The surface this binder covered had two parts: a helix displaying both hydrophobic and polar side chains, and beside it a strand running into a glycine-rich loop. It belonged to a YCII-related domain-containing protein from Bacteroidota, possibly a single domain of that protein.

The target sequence was: MKKLLIILLLFSGMLAQAQKEDREMTYKEGDVEFHMKMFYMLIFIRGDQSEEFSEKQLFDMQNEHLAHINEMAEAGAVLMAGPFGGDGEKRGILIFDVDTEAEVVEWMKGDPFIQNGRLTYEIHSWWTEKGKCLF

The starting design, a minibinder of 72 residues, was: MNYTEYDGKRVWIAKVFPLDPDEPEKEYFVLVYFDEDNKPHYIYFVLEDGELVEITDEEEQNRAQKKFLEMF

All structures and outcomes here came from a prediction model, so they are plausible guesses rather than measurements. Each variant made one edit to the parent sequence, meaning the best design up to that point.

The first edit was phenylalanine 17 to tyrosine, in the binder's second strand, where the ring lay against the target's Gly85. Predicted affinity fell. The tyrosine hydrogen-bonded to the target's Arg91 and Gly86 backbone, but the binder's Met1 shifted and lost its backbone bond to the target's Leu79. The new bonds may not have paid for that rearrangement.

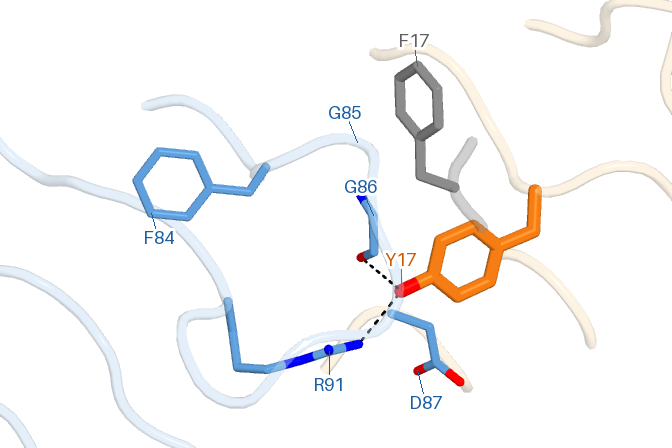
Phenylalanine 17 (gray) to tyrosine (orange), with target residues in blue, including Gly85, Gly86 and Arg91. Here and below, any dashes link polar atoms that lie close in one sampled model; some don't hold up in repeat predictions, and the text doesn't count them.

Next door, proline 18 to glycine altered a loop residue that rested on the target's Gly86 and Asp87. This variant scored below the parent sequence. Glycine made no lasting contact with the target, and the loop probably missed both the surface and the stiffness of the proline ring.

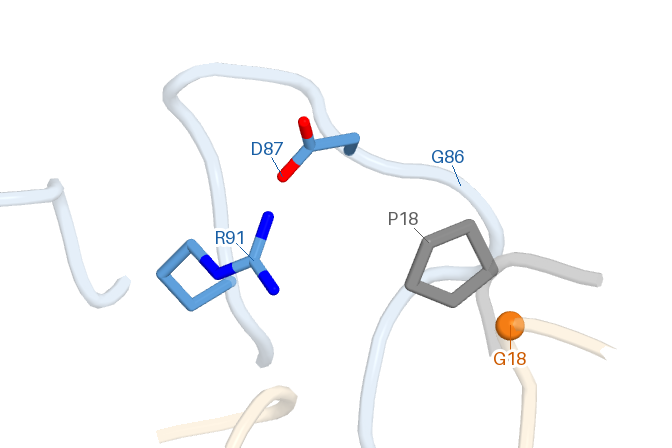
Proline 18 to glycine, beside the target's Gly86, Asp87 and Arg91.

In the binder's first strand, asparagine 2 to phenylalanine replaced a residue that touched the target's Met80 and hydrogen-bonded to its Ala81 backbone. The modelled interface deteriorated. The ring only grazed Ala81, and the binder's Met1 lost its hold on the same strand. An exposed backbone seemed better served by an amide than by a hydrophobic ring.

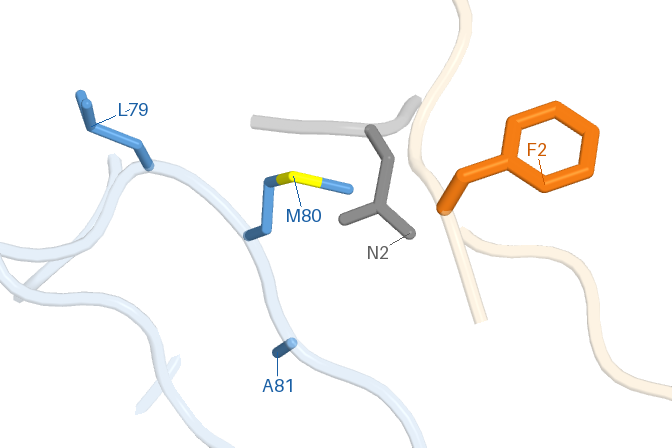
Asparagine 2 to phenylalanine, with the target's Leu79, Met80 and Ala81.

In the binder's helix, phenylalanine 68 to tyrosine added a hydroxyl to a ring lying against the target's Gln62 and Leu66. Predicted affinity rose, and this variant became the parent sequence. The tyrosine kept only the Gln62 contact, but the binder's second strand resettled: Trp12, Ile13 and Ala14 now met the target's Ile69, Pro83 and Leu66, respectively, while some earlier contacts went. The hydroxyl made no bond to the target, so the benefit may have come from that repacking.

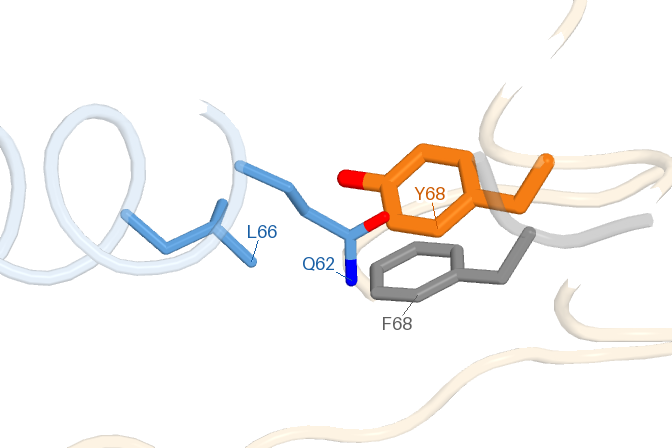
Phenylalanine 68 to tyrosine, near the target's Gln62 and Leu66.

On that second strand, isoleucine 13 to tyrosine changed the side chain now touching the target's Pro83. The variant scored far below its parent. Tyrosine scarcely reached Pro83, and the binder's Asn2, Ala14 and Lys15 all lost contacts. The ring was probably too bulky for the strand to stay seated.

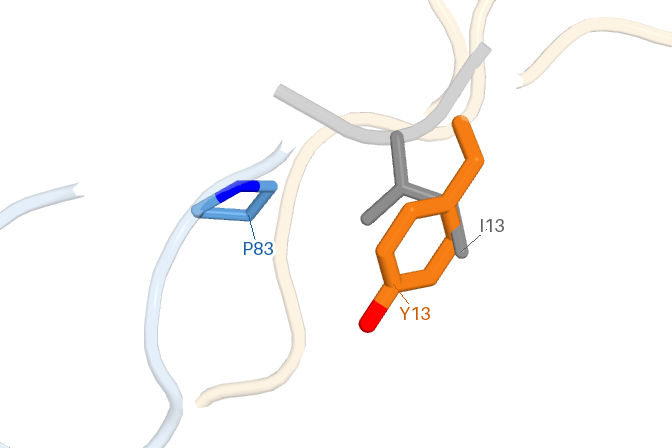
Isoleucine 13 to tyrosine, next to the target's Pro83.

Methionine 71 to arginine came at the end of the binder's helix, where the methionine leaned on the target's Asp87 and Arg91 and bonded to the latter through its backbone. The edit was predicted to be very harmful. Arginine gained hydrogen bonds to the target's backbone at Phe84 and Gly86, but brought its positive charge close to Arg91. Repulsion, along with contacts lost by the binder's second strand, likely outweighed those bonds.

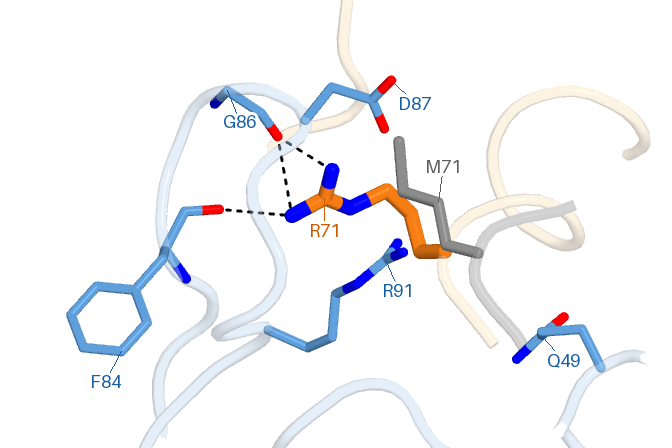
Methionine 71 to arginine, among the target's Phe84, Gly86, Asp87 and Arg91.

In the same helix, lysine 67 to arginine exchanged a residue that formed a salt bridge with the target's Asp87. Predicted affinity hardly moved, and the parent sequence stayed. Arginine made the same bridge, suggesting that either positive side chain could serve.

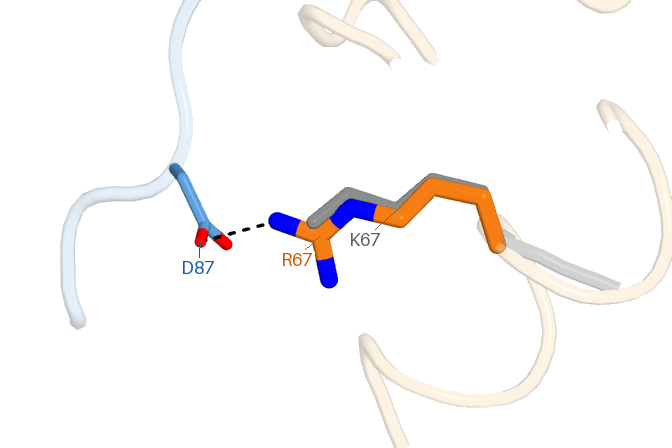
Lysine 67 to arginine, with the target's Asp87.

Back in the second strand, lysine 15 to glycine removed a side chain that hydrogen-bonded to the target's backbone at Phe84 and Gly86. The modelled interface improved, and the edit was carried forward. Glycine merely brushed the target's Pro83, so the contacts did not explain the gain. Perhaps fitting a side chain there had cost more than its bonds returned.

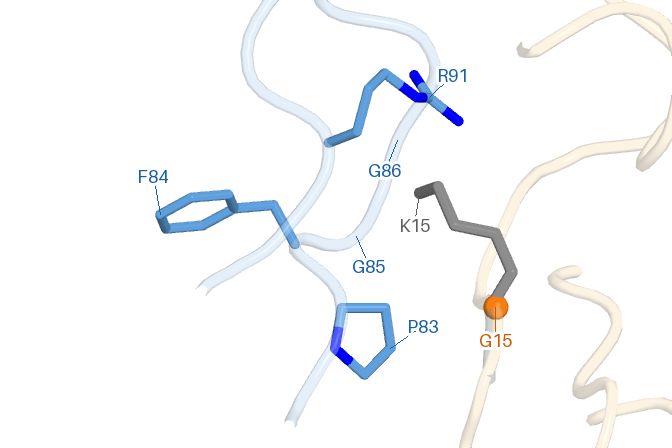
Lysine 15 to glycine, alongside the target's Pro83, Phe84, Gly85 and Gly86.

Isoleucine 13 to alanine then shortened the binder side chain resting on the target's Pro83. This was predicted to be harmless, though no better, and was not kept. Alanine still reached Pro83, while a few contacts shifted elsewhere. Taken with the tyrosine result, this suggested that the position tolerated a smaller residue much more readily than a larger one.

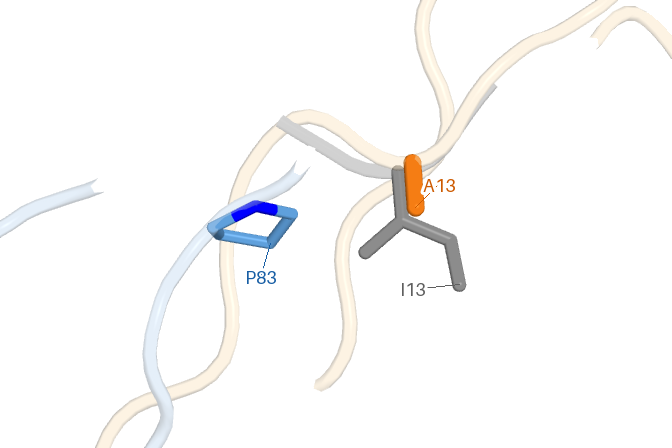
Isoleucine 13 to alanine, beside the target's Pro83.

Tyrosine 42 to histidine lay in the binder's fourth strand, facing the target helix. There the tyrosine touched Phe59 and Leu66 and hydrogen-bonded to Gln62 and Asn63. Predicted affinity fell sharply. Histidine made only glancing contact with those residues, presumably being too short to reach the polar partners and too polar to replace the hydrophobic packing.

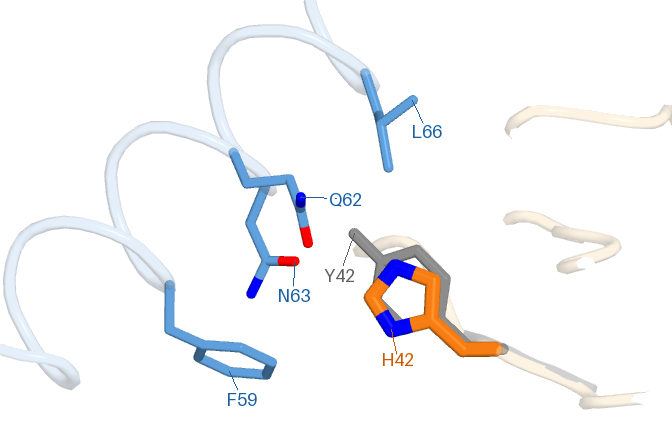
Tyrosine 42 to histidine, with the target's Phe59, Gln62, Asn63 and Leu66.

In the binder's third strand, glutamate 27 to tyrosine replaced a hydrogen-bond partner of the target's Gly86 backbone. By the model, this variant was less likely to bind. Tyrosine found no stable contact, and the loss of the bond to the loop was the likely cost.

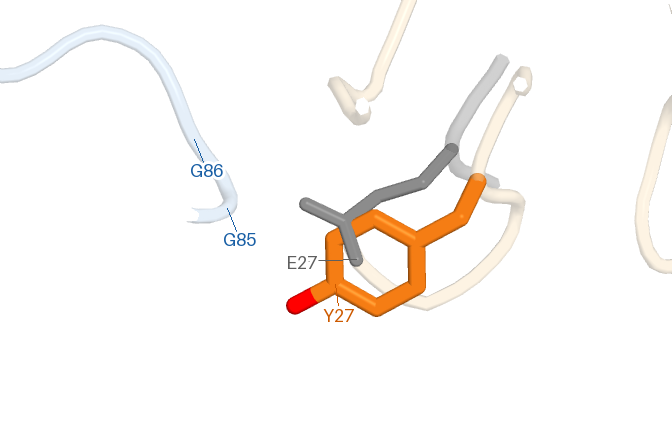
Glutamate 27 to tyrosine, near the target's Gly85 and Gly86.

Tryptophan 12 to arginine put a charge in the second strand, where the indole covered the target's Leu66, Ile69 and Ala81. The variant scored about level with the parent sequence, which was retained. Arginine touched only Ala81. New contacts from the binder's Met1 and Leu69 to the target's Val78 and Glu55 may have compensated, or the indole may have contributed less than its size implied.

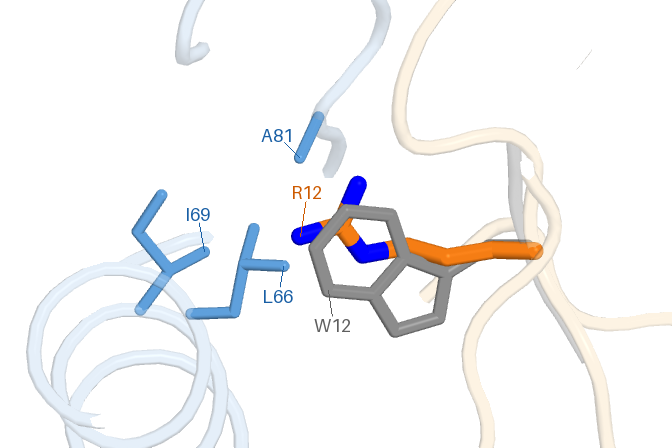
Tryptophan 12 to arginine, with the target's Leu66, Ile69 and Ala81.

Proline 40 to lysine changed a fourth-strand residue that sat against the target's Asn63. The modelled interface deteriorated badly. Lysine kept that contact and added a hydrogen bond to it, but the binder's nearby Asn38 lost its grip on the target's Ala67 and Asn70. The proline had probably held the backbone in a shape that positioned Asn38.

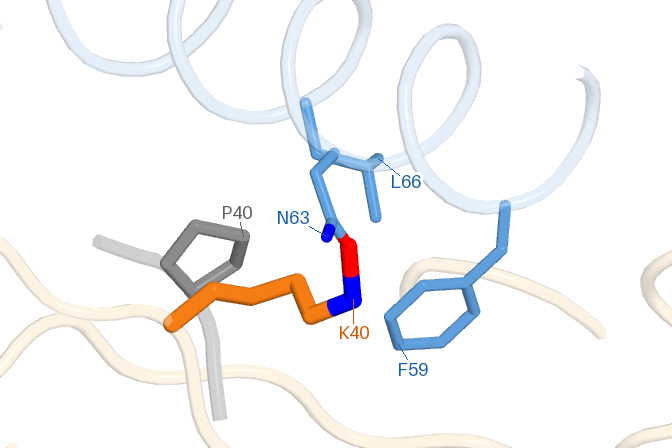
Proline 40 to lysine, opposite the target's Phe59, Asn63 and Leu66.

Glycine 15 to valine placed a branched side chain where the binder had only skimmed the target's Pro83. Predicted affinity dropped steeply. Valine made no persistent contact, and in the altered pose the binder's Asn2 and Ile13 came away from the target strand. Since glycine had also outscored lysine, the strand seemed to fit best with no side chain here.

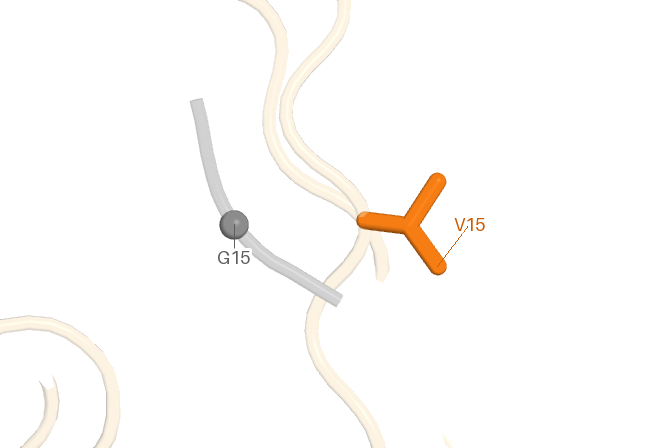
Glycine 15 to valine, with the old binder laid onto the new pose and no target residue near enough to draw.

Glutamate 27 to leucine offered a hydrophobic residue of similar size in place of the carboxylate bonded to the target's Gly86 backbone. The edit was predicted to be harmful. Leucine, like tyrosine before it, did not engage the target, which pointed to the glutamate's hydrogen bond as what both had lacked.

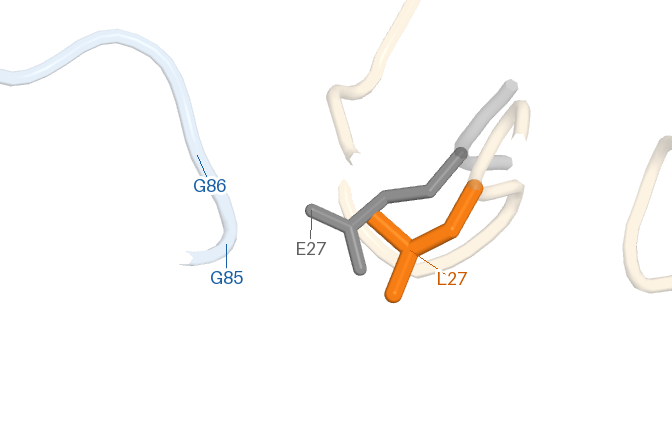
Glutamate 27 to leucine, beside the target's Gly85 and Gly86.

Alanine 14 to phenylalanine enlarged a second-strand residue that touched the target's Leu66. This variant scored below its parent. The ring reached the target's Leu66 and Ile69, but the binder's Trp12 lost both, and Met1 lost the target's Ala81. The added bulk apparently displaced its neighbours without covering new ground.

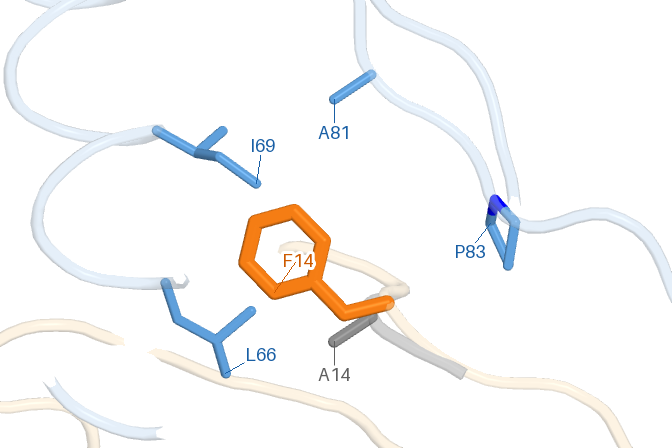
Alanine 14 to phenylalanine, among the target's Leu66, Ile69, Ala81 and Pro83.

At the binder's C-terminus, phenylalanine 72 to tyrosine modified a ring nestled among the target's Gln62, His65, Phe113 and Leu119. The model judged binding less likely. Tyrosine kept the backbone hydrogen bonds to the target's Gln49 and Arg118 and still touched Phe113 and Leu119, but lost Gln62 and His65. The hydroxyl may have nudged the ring out of position in this partly hydrophobic pocket.

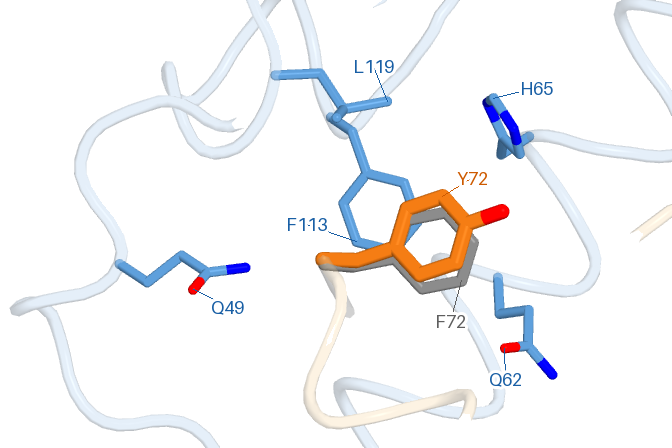
Phenylalanine 72 to tyrosine, with the target's Gln62, His65, Phe113 and Leu119.

The best design overall carried two edits, phenylalanine 68 to tyrosine and lysine 15 to glycine. It scored far above the starting design, and its interface was predicted with confidence.

Its sequence was: MNYTEYDGKRVWIAGVFPLDPDEPEKEYFVLVYFDEDNKPHYIYFVLEDGELVEITDEEEQNRAQKKYLEMF

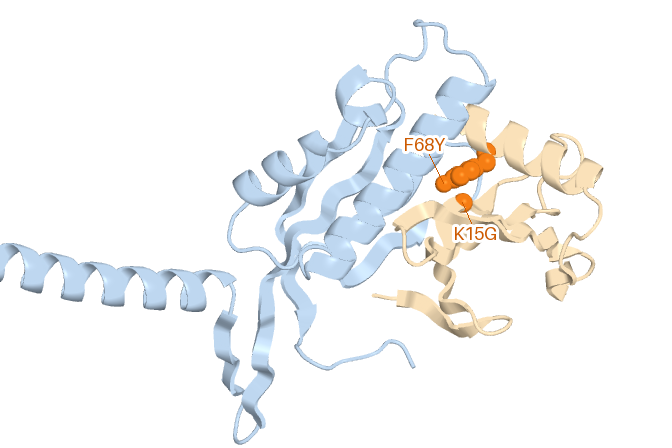
The whole final complex, with the target pale blue, the binder pale orange and the edited positions, 15 and 68, as orange spheres.

So what did this target want from a binder? Along its helix, the predictions favored particular aromatic residues on the binder: Tyr42 to combine packing with hydrogen bonds, Phe72 to fill the pocket by the target's Phe113, and tyrosine over phenylalanine at 68. They also favored a rigid Pro40, probably to position the binder's Asn38.

Along the target's strand and loop, they favored a low profile, with glycine at binder position 15, alanine at 14, and isoleucine or alanine at 13. Around these, the binder's Asn2 and Glu27 supplied hydrogen bonds to the target backbone, and Pro18 rested on the loop. Binder positions 12 and 67 were more forgiving, each accepting arginine.

The predictions went against extra bulk at binder positions 13 to 15, a hydroxyl on the ring at 17 or 72, a positive charge at 71 beside the target's Arg91, and hydrophobic replacements at 2 or 27. They also gave reason to look beyond the edited residue, since several variants gained a hydrogen bond there, lost contacts elsewhere, and ended with lower predicted affinity.